# Reading a nanobody interface with a DUF4286 protein

Our target is a DUF4286 domain-containing protein from Bacteroidota: MILYNVTTSLDPEIEEQWVSFMRDTHIPEVMATGFFIKSQLCRLLNEEDNGVTYAAQYYCVSLNQLEEYQEVAAPALREAVEKHFSGRYASFRTMLEIVE

Our starting binder is a nanobody: EVQLVESGGGLVQPGGSLRLSCAASGFTSDDDLSSWVRQAPGKGLEWIGRIDEDGDASYNPSLKSLVTISRDNSKNTLYLQMNSLRAEDTATYYCARLAFSRPRGGKRKRLVPVYWGQGTTVTVSS

The predicted pose of the binder on its target:
């Protein structure tokens, strides 16, 4: 099982808008692609000084499925986020194998 | 204008069965994928399965024995049959439809997220 983890640092002024977009539009669209079997959105609690960071976490059955997602679906989904929030966020992506 | 409308939810006893429907209108893609996704109260989204335009279905491994996805192309309708329902199957169930698009120049197809229904609620309770 692979955990696809997208950590996003936000301009604090857009937090509410970004969380609503993620919950109501973006995560549903990612899940509807069928590449991930489960998702969750987490807020980072150990932020220094006014930091606003979230982790969108998606579970994938194999690295091959995640690689196909990156090729066929991810470009349009990333473009949608950029279209709504250009210049107001930064994302960092990690791919983790679940060993337990 | 494309619309997806789920129906068939309601209260059902544990061990029961239920068939959900998703009627689509205005969709005109050559290729598509149709998916079912659910959300239990206070939980994240869980993907149930998908079906392509040819009727080939894929399922979440943990739900595979409990669900069947089918489609009726003449009615542009997607179905989710659920059997042996349990309390943990209480959720809002959504259908979604995605199209492949082909960039100019005939390059490989890409999925474009297109439409998501408003959901139908299933409650499994004695």
């Amino acid at each position: 099982m692979i955990l696809y983890n997208v950590t996003t640092s936000l301009d604090p002024e857009i937090e509410e808008q970004w969380v609503s977009f993620m919950r109501d539009t973006h995560i549903p669209e990612v899940m509807a692609t069928g590449f991930f079997i489960k998702s969750q959105l987490c807020r980072l609690l150990n932020e220094e000084d006014n930091g606003v960071t979230y982790a969108a976490q998606y579970y994938c059955v194999s690295l091959n499925q995640l690689e196909e997602y990156q090729e066929v679906a991810a470009p349009a989904l990333r473009e949608a986020v950029e279209k709504h929030f250009s210049g107001r966020y930064a994302s960092f992506r990690t791919m983790l194998e679940i060993v337990e | 204008e494309v619309q997806l409308v789920e129906s068939g939810g309601g209260l059902v006893q544990p061990g029961g069965s239920l068939r959900l429907s998703c009627a689509a209108s205005g969709f005109t893609s050559d290729d598509d994928l149709s998916s079912w996704v659910r959300q239990a109260p206070g939980k994240g989204l869980e993907w149930i399965g998908r079906i392509d335009e040819d009727g080939d279905a894929s399922y979440n491994p943990s739900l595979k024995s409990l669900v069947t996805i089918s489609r009726d192309n003449s009615k542009n309708t997607l179905y989710l049959q659920m059997n042996s329902l349990r309390a943990e199957d209480t959720a809002t169930y959504y259908c979604a439809r995605l199209a492949f698009s082909r960039p100019r120049g005939g390059k490989r197809k890409r999925l474009v997220p297109v439409y998501w229904g408003q959901g139908t609620t299933v409650t499994v309770s004695s």

The site on the target spans two helical stretches, around I27–T33 and E71–L77, a strand at I37–S39, and nearby loops. Numbering is sequential along each chain, not by an antibody scheme. Every structure and outcome here is computed, and none comes from an experiment.

Each mutation is made in the binder, on the best design so far, which we call the parent sequence.

## L111→N

What does L111→N do to affinity? It lowers it, in the prediction. In the binder's CDR3 loop, L111 rests against target A73 and shares a backbone hydrogen bond with target V72. The mutant cannot be placed reliably. Asparagine keeps the same backbone, so losing the nonpolar side chain is the likelier cause.

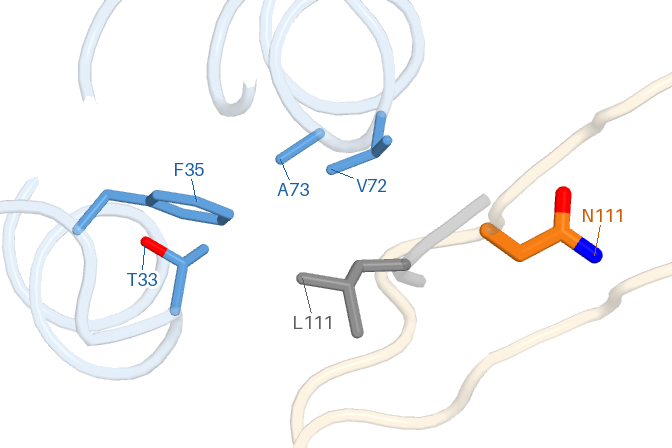
L111→N, with the old side chain gray, the new one orange, and target T33, F35, V72 and A73 blue. Dashes in these pictures mark polar contacts in a single prediction; the text counts only contacts that most of the models share.

## K109→W

Which way does binding move with K109→W? Hardly at all, as modelled, so the parent sequence stays. K109 in CDR3 only grazes target V72, whereas tryptophan covers target T33, F35, V72 and A73 and bonds to the V72 backbone. Other contacts appear too, but binder S35 loses its hydrogen bond and L111 leaves target A73. Gains and losses may cancel.

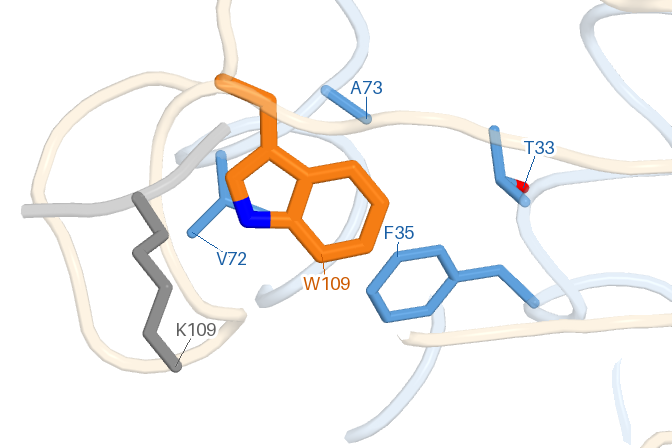
K109→W by target T33, F35, V72 and A73, with the old binder overlaid on the new pose.

## S35→I

How does S35→I compare with the parent sequence? Its predicted affinity falls far short. S35, in CDR1, hydrogen-bonds to the backbone of target A32. Isoleucine has no hydroxyl and adds branched bulk, either of which could explain why this mutant finds no convincing placement.

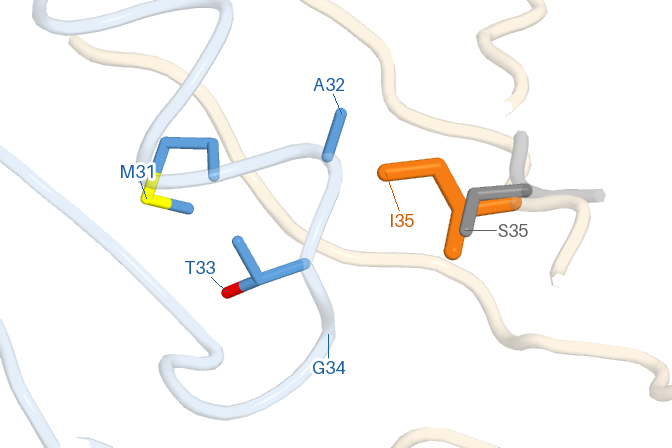
S35→I overlaid on the earlier pose, with target M31, A32, T33 and G34.

## L98→N

What should L98→N do to complex formation? It is predicted to disfavor it. L98, at the base of CDR3, lies against target A32 and T33. With asparagine the docking becomes uncertain, perhaps because an amide is a poor partner for their methyl groups.

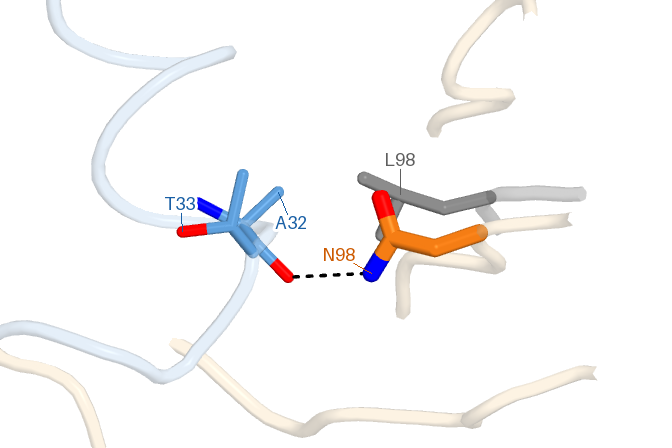
L98→N beside target A32 and T33.

## L98→F

In which direction does L98→F push binding? Downward, by the prediction. Phenylalanine is nonpolar too, yet leucine's fit against target A32 and T33 gives way to an unresolved arrangement. Shape apparently matters as well.

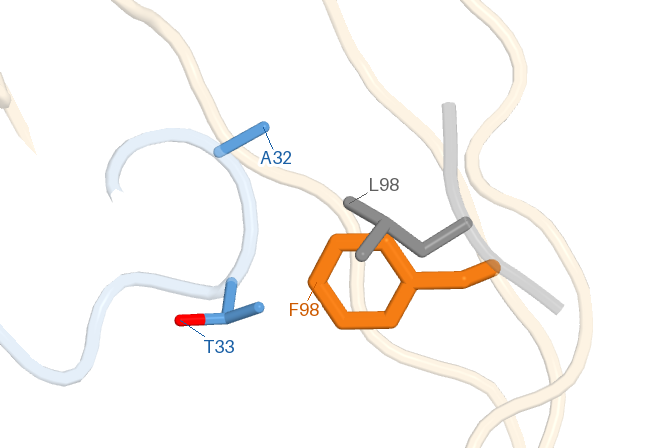
L98→F beside target A32 and T33.

## L98→W

Would L98→W be worth keeping? No, predicted binding declines sharply, again without a dependable pose. Taken together, the replacements suggest that the space beside target A32 and T33 suits a medium aliphatic side chain better than an amide or a ring.

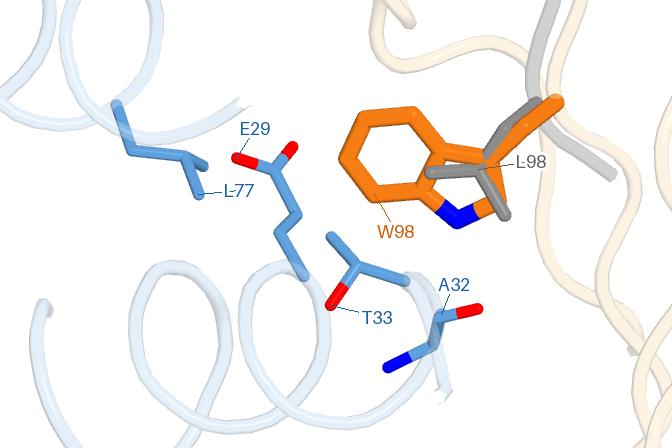
L98→W with target E29, A32, T33 and L77.

## R110→Y

What does R110→Y do to affinity? It raises predicted affinity, and this mutant becomes the parent sequence. R110 in CDR3 merely skims target E71, V72 and P75. Tyrosine settles against target T33, F35, V72 and A73, with a backbone hydrogen bond to V72. Its ring plausibly suits this largely nonpolar patch.

Its neighbors adjust: binder K107 forms a salt bridge with target E71 and binder K109 bonds to that residue's backbone, while L111 leaves target A73.

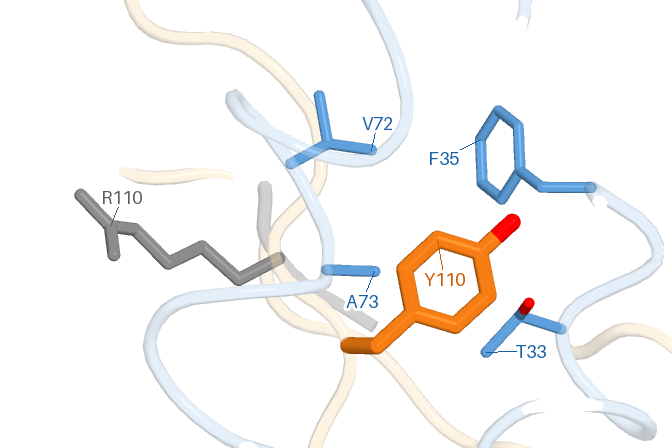
R110→Y by target T33, F35, V72 and A73, with the old binder overlaid on the new pose.

## V114→N

Which way does binding move with V114→N? Steeply downward, as modelled. V114 in CDR3 leans on target E29 and hydrogen-bonds to it through its own backbone. The mutant has no trustworthy placement. Even glutamate has a nonpolar stem, which valine may suit better than asparagine does.

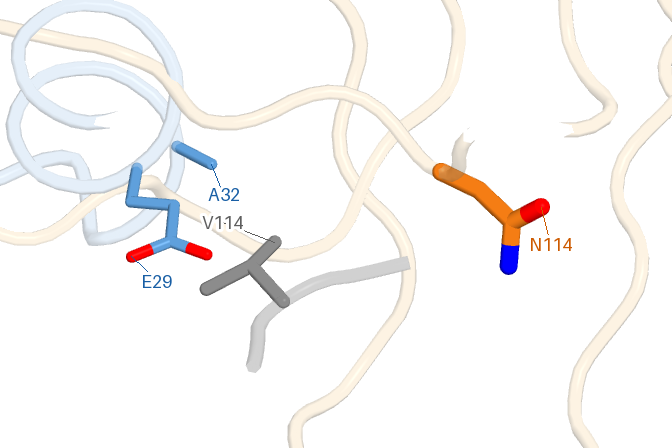
V114→N overlaid on the earlier pose, with target E29 and A32.

## Y110→T

How does Y110→T compare with the parent sequence? It falls short in predicted affinity. Threonine gives up tyrosine's patch and only brushes target V72 and A76, while binder K109 loses its bond to target E71. Both side chains carry a hydroxyl, so the ring's reach seems to be what counts.

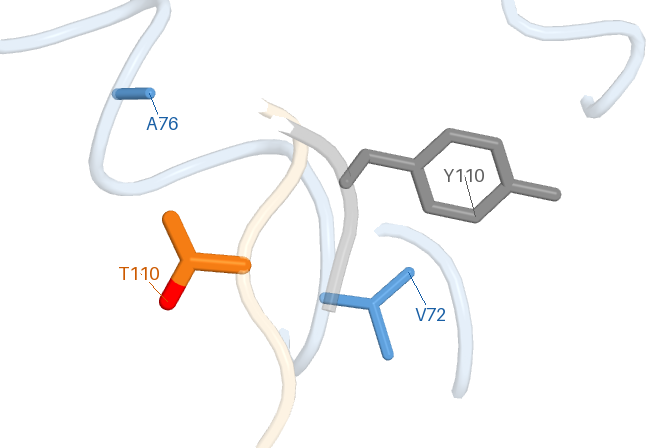
Y110→T by target V72 and A76, with the old binder overlaid on the new pose.

## V112→D

What should V112→D do to complex formation? It is predicted to disfavor it strongly. V112 in CDR3 nestles against target A76 and L77, and with aspartate no clear pose emerges. Burying a charge against these nonpolar residues is probably costly.

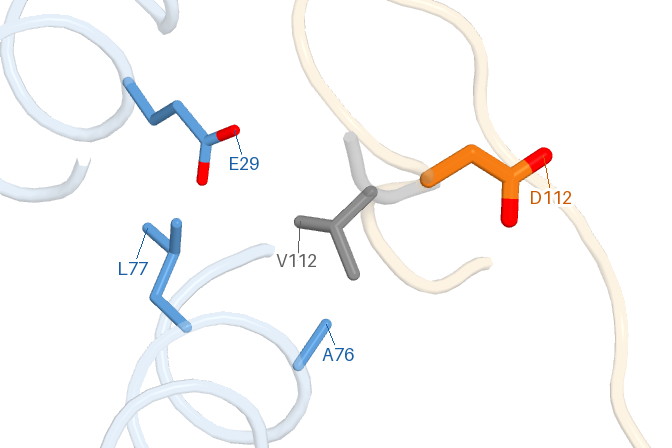
V112→D overlaid on the earlier pose, with target E29, A76 and L77.

## K109→P

In which direction does K109→P push binding? Downward, by the prediction. The hydrogen bond to the target E71 backbone goes, leaving a faint touch on V72. Binder K107 also loses target E71, and Y110 loses target T33. Proline cannot donate a hydrogen bond and may reshape the loop.

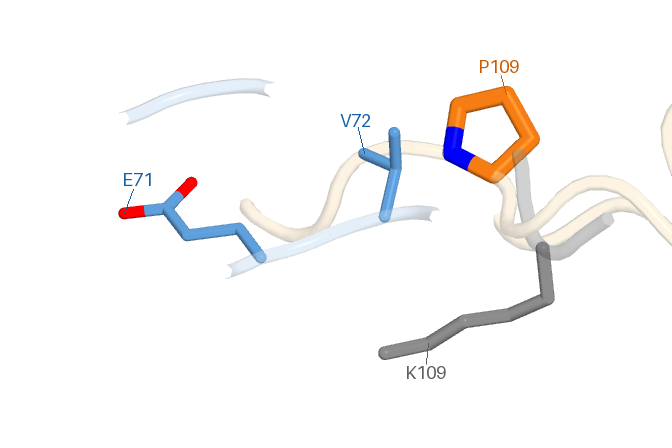
K109→P beside target E71 and V72.

## K109→R

Would K109→R be worth keeping? No, predicted binding declines. Arginine preserves the charge, yet loses the same contacts as proline, although binder R108 now meets target E71. Charge alone is therefore unlikely to explain lysine's role. With Y110 present, lysine may best support the loop's arrangement.

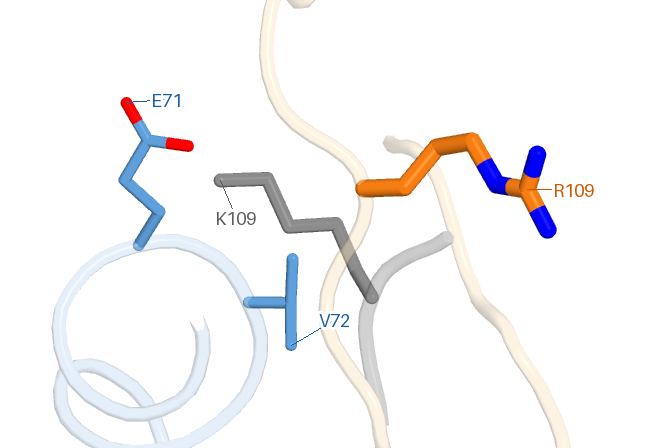
K109→R beside target E71 and V72.

## V112→F

What does V112→F do to affinity? It raises it, in the prediction, and joins Y110 in the parent sequence. Phenylalanine keeps valine's contacts with target A76 and L77 and extends to E29 and T33, while binder V114 gains target A32. A larger nonpolar side chain appears to bridge the two helices.

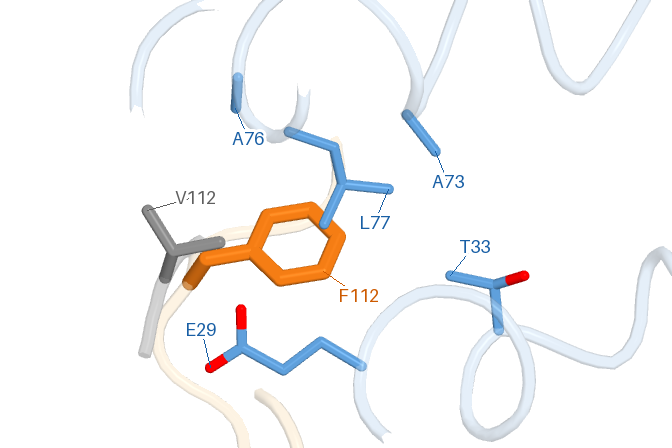
V112→F among target E29, T33, A73, A76 and L77.

## A99→D

Which way does binding move with A99→D? Far downward, as modelled. Neither residue at this CDR3 position holds a lasting contact with the target, but the pose shifts and binder Y110 loses its backbone bond to target V72. The new charge may disturb the loop from within.

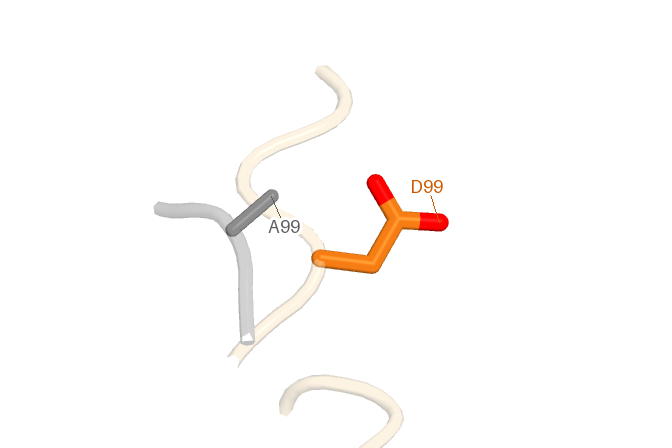
A99→D, with the old binder overlaid on the new pose and no target residue near enough to draw.

## D56→S

How does D56→S compare with the parent sequence? It comes out ahead in predicted affinity, and we carry it forward. Neither aspartate nor serine at this CDR2 position consistently meets the target. A negative charge is removed, but the contacts do not explain the gain.

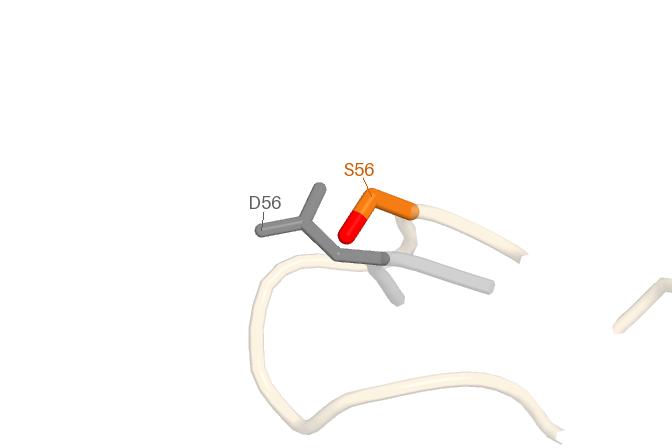
D56→S, with no target residue near enough to draw.

## P113→T

What should P113→T do to complex formation? It is predicted to disfavor it strongly. P113 in CDR3 scarcely reaches target E29, and threonine makes no stable contact. Binder S35, V37 and L98 gain contacts around target M31 and A32, but binder K107 loses target E71 and V72, and binder P61 loses target V61. Proline's value may lie in shaping the loop.

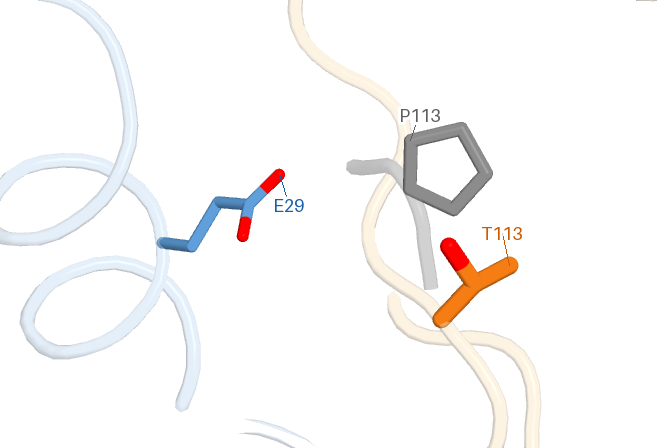
P113→T beside target E29.

## R110→Y, V112→F and D56→S together

The best design carries these three mutations and is predicted to bind far better than the starting nanobody: EVQLVESGGGLVQPGGSLRLSCAASGFTSDDDLSSWVRQAPGKGLEWIGRIDEDGSASYNPSLKSLVTISRDNSKNTLYLQMNSLRAEDTATYYCARLAFSRPRGGKRKYLFPVYWGQGTTVTVSS

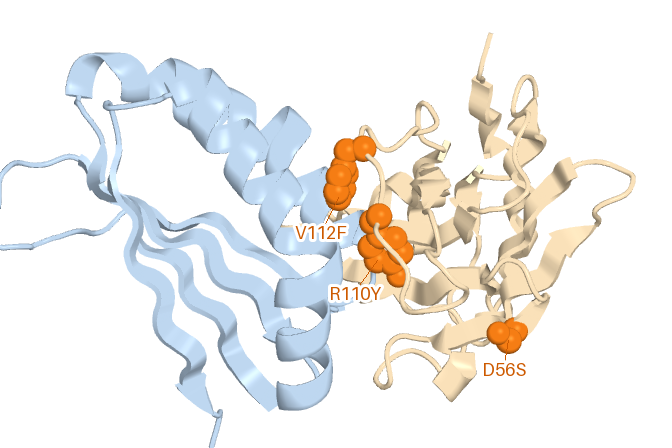
The whole final complex, with the target pale blue, the binder pale orange, and the changed side chains S56, Y110 and F112 as orange spheres.

So what does this target want from a binder? The modelled interface rests partly on the framework. Binder L45 and W47 pair their backbones with target S39 and I37, while the nonpolar side chains of binder L45 and W116 cover the helix around target P28. R50 in CDR2 adds a hydrogen bond to the target T33 backbone. No mutant here tests these positions.

In the binder's CDR3, the predictions favor aromatic rings between the target's helices: tyrosine at 110 and phenylalanine at 112. Around them they favor leucine at 98, valine at 114, and lysine at 109, which accompanies the salt bridge from K107 to target E71. They also prefer serine at binder positions 35 and 56, the latter for unexplained reasons.

The predictions argue against polar or charged replacements at the binder's nonpolar contacts, and against extra bulk at 35 or 98. They also favor keeping A99 and P113, which hardly meet the target but may hold the contacting residues in place.